Biochemist: The target is a WbuC family cupin fold metalloprotein from Bacteroidota: MIKIDKQFTDKYIHLASSSERKRTNYNFHKEMSDTLQRMLNILNKNTYVQAHKHENPDKREVFIILTGKVLVVEFDDLGEITEHIILDRELGNYGCEIAPGTWHTIICMENNSVLYELKDGPYVVETDKQFAPWTPTEGDEGCDDFNKSIVGKIMNEV

The starting design is an 88-residue minibinder: MVKYDKKNMAEFAEALKKELAEKGIDSMIQFEIGANFVEFNVQPDDDVFAIFYRNGKFHVEADDDSDDEEIVLEILDELKEEFKGFYV

Folding the sequences together gives this model.
Amino acid sequence: MIKIDKQFTDKYIHLASSSERKRTNYNFHKEMSDTLQRMLNILNKNTYVQAHKHENPDKREVFIILTGKVLVVEFDDLGEITEHIILDRELGNYGCEIAPGTWHTIICMENNSVLYELKDGPYVVETDKQFAPWTPTEGDEGCDDFNKSIVGKIMNEV
Amino acid sequence: MVKYDKKNMAEFAEALKKELAEKGIDSMIQFEIGANFVEFNVQPDDDVFAIFYRNGKFHVEADDDSDDEEIVLEILDELKEEFKGFYV
């Protein structure tokens, strides 16, 4: 049994906070051939996740919030926001399921946020993700501005 | 303008996994390609560390308690001499 308790998550929170990407990933699956990927994603407010989809092969994906606050956003093929949820246990928003072939990203709204993620395997780097062409690549200058624009659109929808 | 080749990075990740296994460290390695870097996420057992490759240099990020960092740095020096094909 691997216990996902505060001691376990604090280890990876500390690692992520000192990392260059301000992010870390812990995989519970031990082989890329595993048909059920289970992982922790640790994110901070300056973490950038490029919008992507899982298609050919189609992969189901689930996000569950363990601590913190993470915005999940879906887009159409034109890059317009079609759906969102702010994952936060204090708001009663515990998780979401992402249909295969859906453009999506995650935006961390609170430092030291932890997601539990499930995704269909196997992992094949060539086919795992298709990145959205209207978004900056991680490391480009526009990443923070892109995330701020998305948050601004959602928070200003009154 | 540097373009990282995903196939060459996958081959490097496999070489790194083999060298770690020869040192008794069984690991799973995934990588991500950014605009100006590559990150390898290396997961031996209950530990995780990251290897960044940027501008021809490696940087290792590990827990302060990890004894594996020095072993990884030695392997990276060996592979760097052998493996020049990170770019398109």
């Amino acid at each position: 049994m691997i216990k996902i308790d505060k001691q376990f998550t604090d280890k990876y929170i500390h690692l992520a906070s000192s990392s260059e990407r301000k992010r870390t990933n812990y995989n519970f699956h031990k082989e890329m051939s595993d048909t059920l990927q289970r992982m922790l994603n640790i994110l901070n407010k300056n973490t950038y996740v490029q919008a992507h989809k899982h298609e050919n092969p189609d992969k189901r994906e689930v996000f569950i919030i363990l601590t913190g606050k993470v915005l999940v956003v879906e887009f159409d093929d034109l890059g317009e926001i079609t759906e969102h949820i702010i994952l936060d246990r204090e708001l009663g928003n515990y998780g979401c399921e992402i249909a295969p072939g859906t453009w999506h990203t995650i935006i961390c709204m609170e430092n030291n946020s932890v997601l539990y993620e499930l995704k269909d395997g196997p992992y094949v780097v060539e086919t795992d993700k298709q990145f959205a062409p209207w978004t900056p690549t991680e490391g480009d200058e526009g990443c923070d501005d892109f995330n701020k624009s998305i948050v601004g659109k959602i928070m200003n929808e009154v | 303008m540097v373009k990282y080749d995903k196939k060459n990075m996958a081959e490097f990740a496999e070489a790194l996994k083999k060298e770690l296994a020869e040192k008794g460290i069984d690991s799973m390695i995934q990588f991500e390609i950014g605009a100006n870097f590559v990150e390898f996420n290396v997961q031996p057992d209950d530990d995780v560390f990251a290897i960044f490759y940027r501008n021809g240099k490696f940087h290792v990020e590990a827990d302060d308690d990890s004894d594996d960092e020095e072993i990884v740095l030695e392997i990276l020096d060996e592979l760097k001499e052998e493996f020049k094909g990170f770019y398109v």

Where do they meet?

Structural biologist: All structures and binding outcomes here are computational estimates, and none has been measured. The binder's sheet and loops face the target's helix around K11 to S18 and the stretch from S19 to M32, which includes a strand. They also reach target Y123, V125 and the loop from T137 to D140.

Biochemist: Binder D63, in a loop, only grazes target K11 and L15. How does D63Q rank against the starting design?

Structural biologist: They look equivalent in predicted binding. Glutamine rests against target K11, while binder D47 loses its salt bridge to that lysine, so the changes may cancel. The start remains our working design.

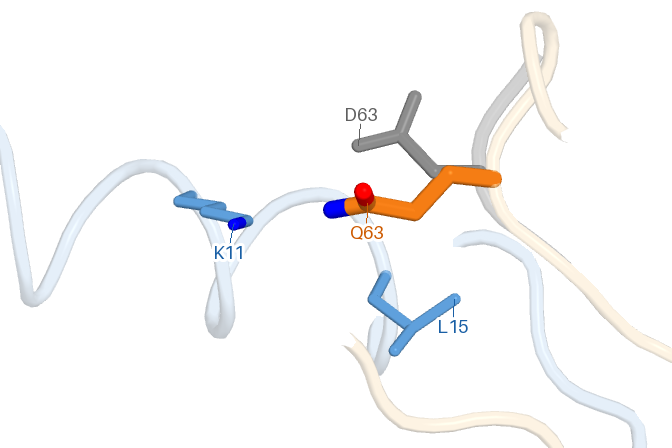
D63Q beside target K11 and L15, with the old side chain gray, the new one orange and target residues blue. Throughout, dashed lines are the polar contacts of just the one model drawn; a bond that most other predictions lack is treated as absent in the text.

Biochemist: Q30, in the binder's first strand, lies against target Y123. Is binding impaired by Q30L?

Structural biologist: No, predicted binding is preserved. Leucine keeps that contact and adds target M32, but the extra nonpolar packing brings no evident advantage, so Q30 stays.

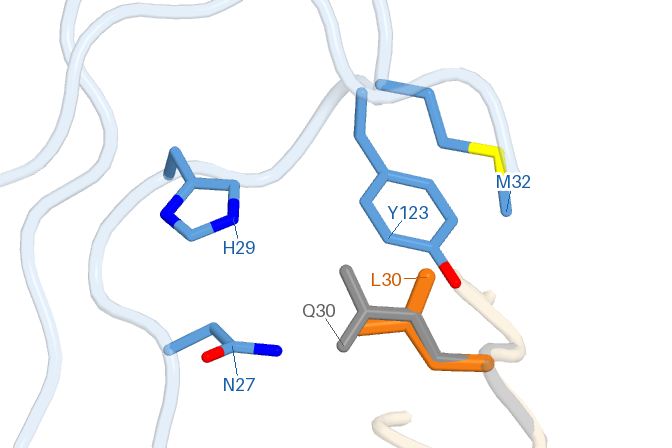
Q30L with target N27, H29, M32 and Y123.

Biochemist: Binder A35 sits against the target's T137 to D140 loop, its backbone hydrogen-bonded to that of E138. How does Q30N+A35E affect recognition?

Structural biologist: Predicted recognition suffers. The shorter N30 trades target Y123 for M32. E35 keeps the backbone bond but loses target D140. An acid may be unwelcome beside that acidic loop, though either substitution could be responsible.

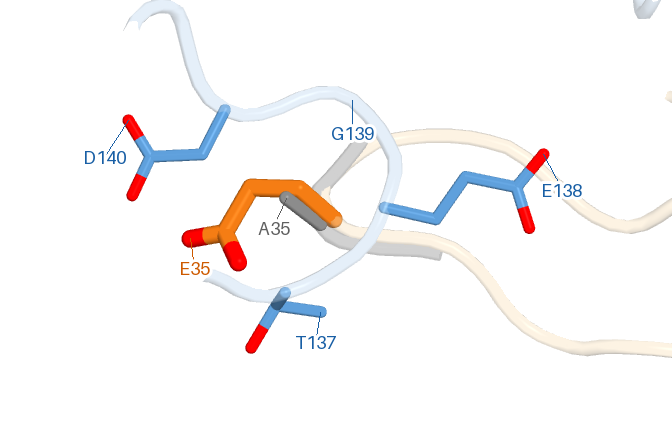
A35E with target T137, E138, G139 and D140.

Biochemist: Binder F31 touches target V125, and binder F37 lies against target R21 and E138. Is F31L+F37M stronger, weaker or unchanged?

Structural biologist: Weaker, by prediction. The mutant has no reliable docking arrangement, so I can't describe its contacts. One or both aromatic rings may supply a broad surface that aliphatic chains cannot replace.

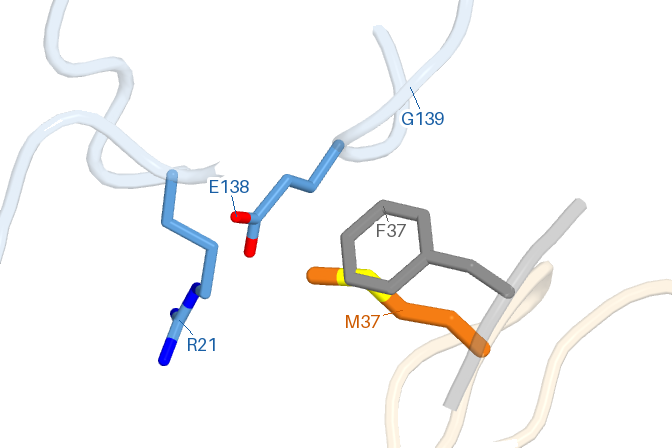
F37M with target R21, E138 and G139.

Biochemist: G34, in a binder loop, just brushes target T137 and E138. Does G34Y make a weaker binder?

Structural biologist: Not weaker, just equivalent in the model. Tyrosine reaches target R21 and F131, but other contacts rearrange, and binder E32 loses its salt bridge to R21. Gains seem to offset losses, and glycine stays.

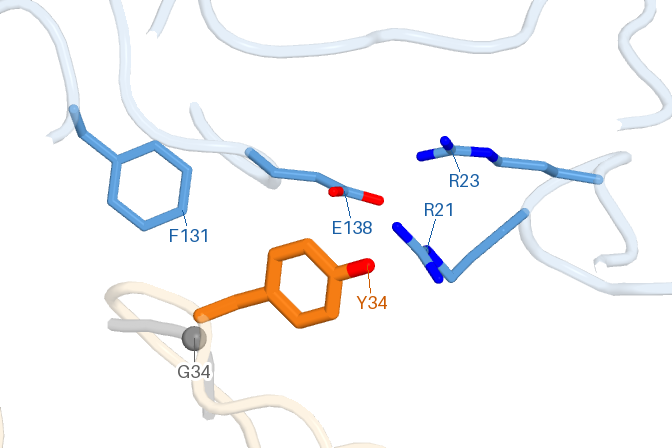
G34Y with target R21, R23, F131 and E138, the old binder laid onto the new pose.

Biochemist: E61, in the binder's fourth strand, contacts target S19 and E20 and hydrogen-bonds to the E20 backbone. Is E61F favourable?

Structural biologist: Yes, it is predicted to be favourable, and it joins the working design. The hydrogen bond goes, but the ring spreads across target S18, S19 and E20. Broader packing probably helps, as may removing a negative charge beside E20.

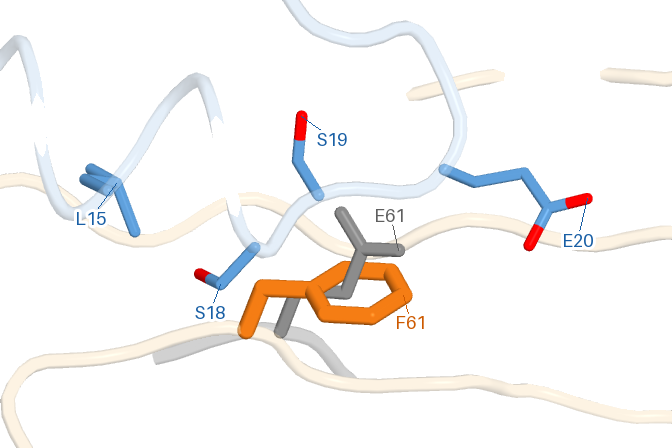
E61F with target L15, S18, S19 and E20.

Biochemist: Binder G34 and F37 both border target E138. Which binds more strongly, G34R+F37R or the working design?

Structural biologist: The working design, by a wide predicted margin. Both arginines form salt bridges with E138, but R34 approaches the like-charged target R23, F37's packing disappears, and binder A35 loses its backbone bond. The new charge pairs apparently cannot repay that disruption.

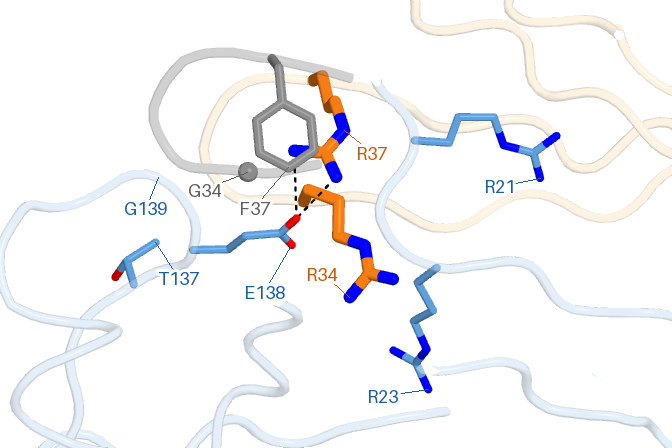
G34R+F37R with target R21, R23, T137, E138 and G139.

Biochemist: The backbone of binder D46, in a loop, hydrogen-bonds to target K11 and Y12, while F37 covers target R21 and E138. Does F37M+D46E impair binding?

Structural biologist: Yes, severely in the prediction, and no trustworthy pose emerges. Every mutant lacking F37 has fared worse, which casts suspicion on losing that ring, but each carries a second substitution.

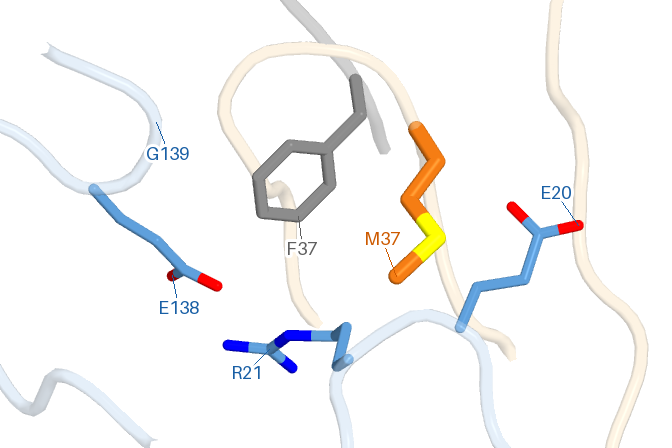
F37M with target E20, R21, E138 and G139.

Biochemist: Binder D63 still makes only glancing contact with target K11. What does D63T do to recognition?

Structural biologist: Predicted recognition improves, so T63 is carried forward. It nestles against K11, Y12 and L15 on the target helix. Glutamine also removed the charge without helping, so the likely advantage is threonine's compact, branched shape and methyl group.

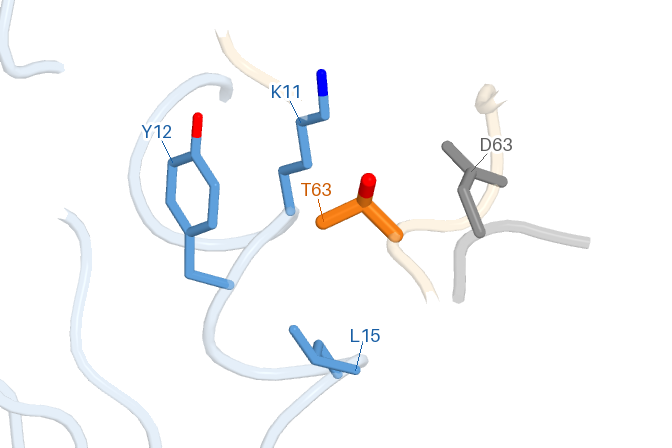
D63T with target K11, Y12 and L15.

Biochemist: Binder D46 now hydrogen-bonds to target Y26 and, through its backbone, to Y12. Is D46E alone stronger, weaker or unchanged?

Structural biologist: No change is predicted, and D46 stays. Glutamate keeps the backbone bond, touches target F8 and pairs with K11, but the Y26 bond and binder D47's bridge to K11 are lost. This tolerance points further toward F37M as the earlier problem, although the background differs.

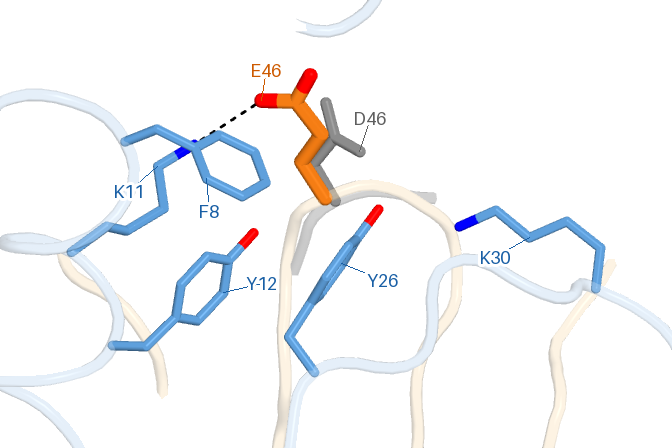
D46E with target F8, K11, Y12, Y26 and K30.

Biochemist: Neither M1, at the binder's tip, nor A50, in its third strand, has a lasting target contact. Does M1G+A50L weaken binding?

Structural biologist: It is predicted to strengthen it, and both enter the working design. L50 reaches target L15 and T24, plausibly filling space that alanine left empty. G1 makes no lasting contact either, so leucine is the likelier cause, though the pair doesn't prove it.

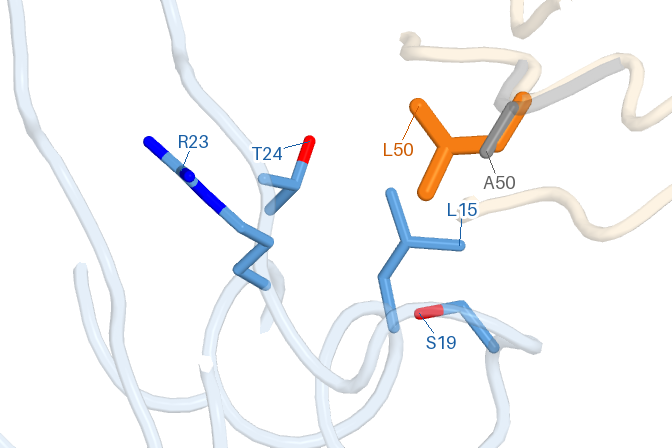
A50L with target L15, S19, R23 and T24.

Biochemist: Binder D46 still holds its bonds to target Y12 and Y26. Is D46Y a favourable change?

Structural biologist: No, it is predicted to be strongly unfavourable. Tyrosine finds no stable contact, and nearby binder V48 comes away from target Y12 and L15. Since either acid works here, the ring's bulk or the missing charge may unseat the loop.

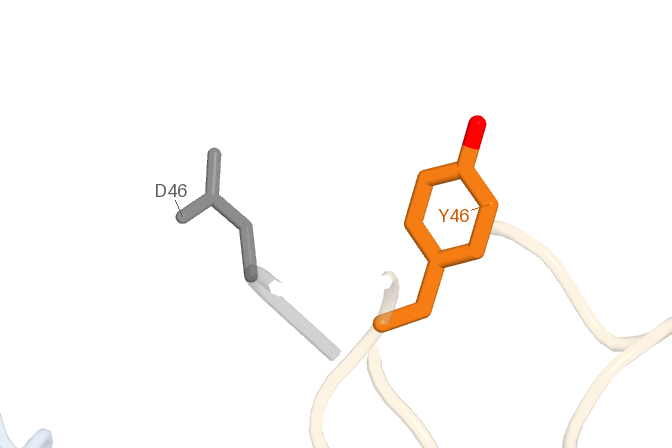
D46Y, with the old binder laid onto the new pose and no target residue close enough to draw.

Biochemist: K6, in the binder's first helix, skims target V125 and E126, as binder G34 does T137 and E138. How does K6L+G34H rank against the working design?

Structural biologist: Far below it in predicted binding, with no dependable pose. Such light contacts don't explain the drop. Position 34 accepted tyrosine earlier, so size alone is an unconvincing reason.

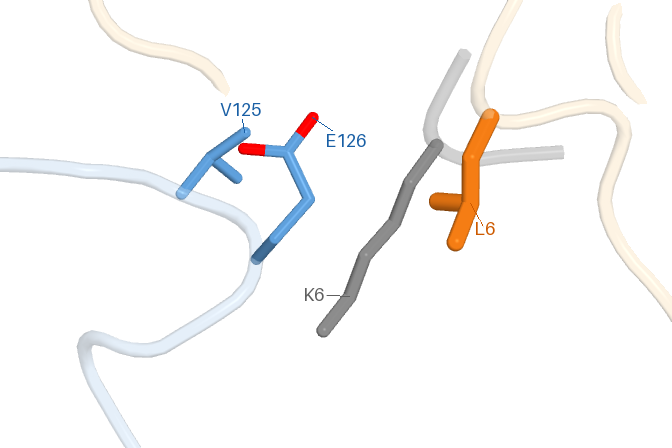
K6L with target V125 and E126, the mutant laid onto the earlier design's pose.

Biochemist: Binder A35 meets the acidic target loop, and F52, in the third strand, lies on target E20 and R21. Is binding impaired by A35R+F52W?

Structural biologist: No, it is expected to hold steady, and neither is adopted. R35 keeps the backbone bond and adds a salt bridge to target D140. W52 retains only target E20, which swaps its salt bridge with binder R54 for a hydrogen bond with binder H59. A gain could be masking a loss.

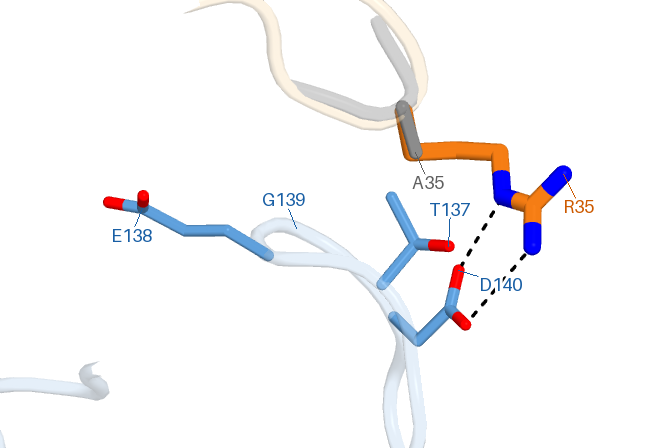
A35R with target T137, E138, G139 and D140.

Biochemist: Binder Q43, in the second strand, rests on target Y26 and N27 and hydrogen-bonds to the N27 backbone. Binder F31 touches target V125. How does F31Y+Q43L affect recognition?

Structural biologist: Predicted recognition suffers badly, and the pose becomes uncertain. Leucine's side chain cannot make that hydrogen bond, and tyrosine adds a polar hydroxyl to a nonpolar contact. Either could matter.

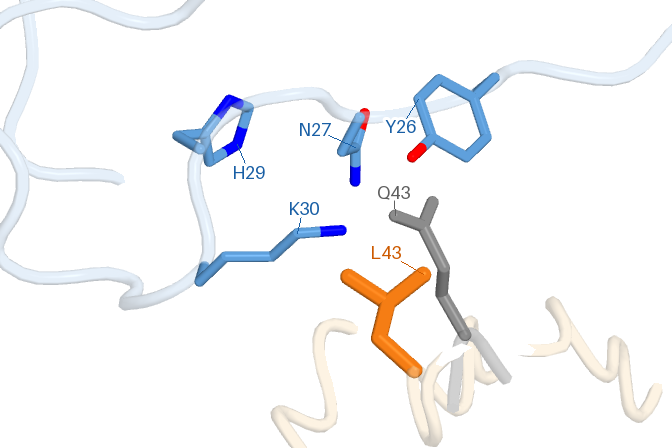
Q43L with target Y26, N27, H29 and K30.

Biochemist: Binder Q30 touches target Y123, and binder L50 spans target L15 and T24. Is Q30N+L50V stronger, weaker or unchanged?

Structural biologist: Weaker, in the model. N30 still reaches Y123, but V50 loses T24, and binder D47's bridge to target K11 goes. That fits a need for leucine's reach, although Q30N also appeared in an earlier weaker mutant and may contribute.

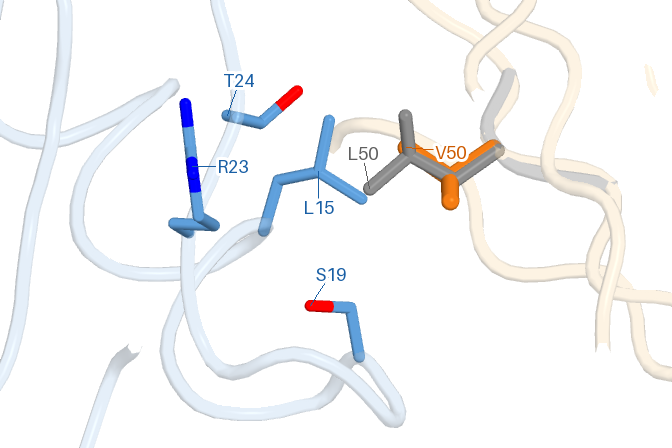
L50V with target L15, S19, R23 and T24.

Biochemist: In the binder's loops, D45 bonds through its backbone to target K30, and Y87 has no persistent target contact. Does D45G+Y87F make a weaker binder?

Structural biologist: It makes a stronger one, by prediction, and both are kept. G45 retains the backbone bond, F87 remains off the interface, and binder D47 loses its bridge to target K11. The contacts don't explain the gain. Glycine might ease the loop's geometry, but that is speculation.

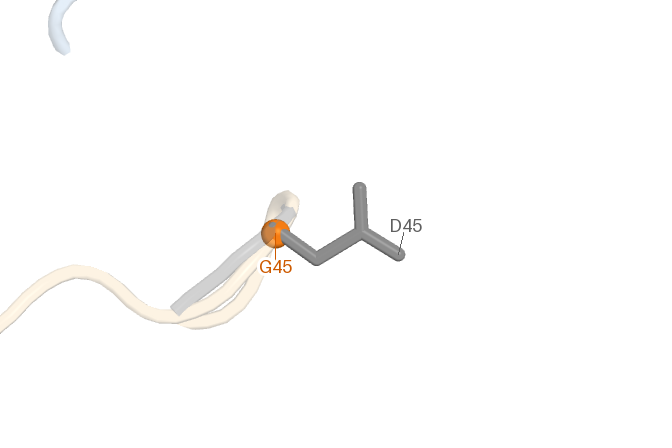
D45G, with no target residue close enough to draw.

Biochemist: Binder Q30 now hydrogen-bonds to target N27 and touches Y123. Binder D46 engages target K11, Y12 and Y26. Is Q30M+D46E favourable?

Structural biologist: It is predicted to be neutral, so the working design stands. M30 keeps Y123 but loses the N27 bond. E46 keeps its salt bridge and backbone bond while exchanging target Y26 for F8. Both positions seem to allow some latitude.

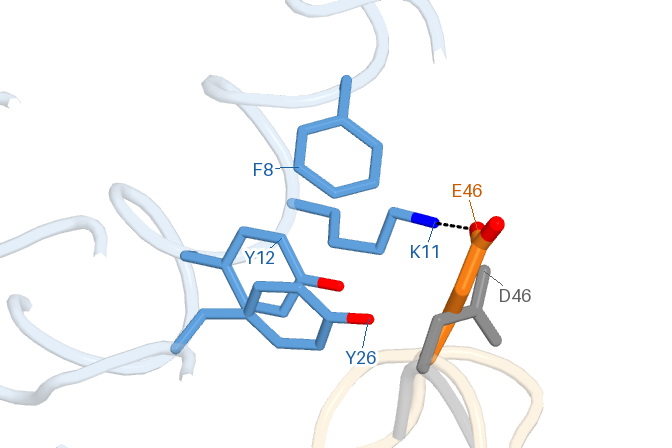
D46E with target F8, K11, Y12 and Y26.

Biochemist: Which design is best overall?

Structural biologist: The one carrying M1G+D45G+A50L+E61F+D63T+Y87F. It is predicted to bind far better than the start, with a confidently modelled interface.

Its sequence is: GVKYDKKNMAEFAEALKKELAEKGIDSMIQFEIGANFVEFNVQPGDDVFLIFYRNGKFHVFATDDSDDEEIVLEILDELKEEFKGFFV

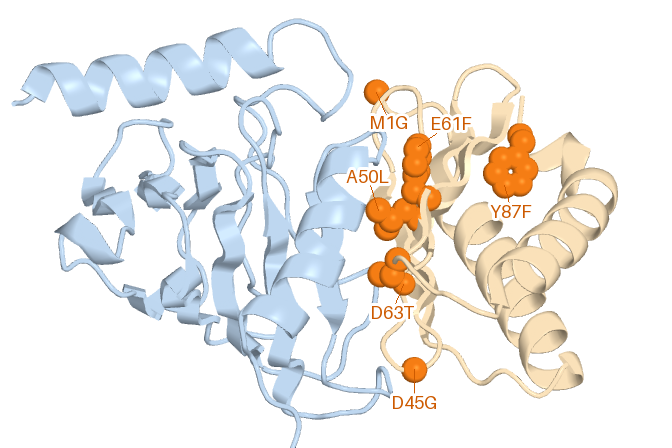
The whole final complex, with the target pale blue, the binder pale orange and side chains that differ from the start as orange spheres.

Biochemist: So what does this target want from a binder?

Structural biologist: The predictions favour close packing on and beside its helix. That means an aromatic ring at binder 61 over target S18 to E20, compact threonine at 63 against K11, Y12 and L15, and probably leucine at 50 reaching L15 and T24. They favour an acid at binder 46 near target K11, with glycine beside it at 45, though glycine's own contribution is unresolved.

They also support keeping binder F31 on target V125, F37 on target R21 and E138, and Q43 bonded to the target N27 backbone, although these were only changed in pairs. Binder M28, F52 and A35 supply further packing, while binder E39 and R54 pair with target R21 and E20.

Binder 30 accepts glutamine, leucine or methionine, but asparagine is suspect. The predictions argue against tyrosine at 46 and, less certainly, against an acid at 35 or trading F37's ring for a charge. Extra salt bridges are no guarantee of stronger predicted binding here, and the clearest gains come with uncharged side chains that fit the surface.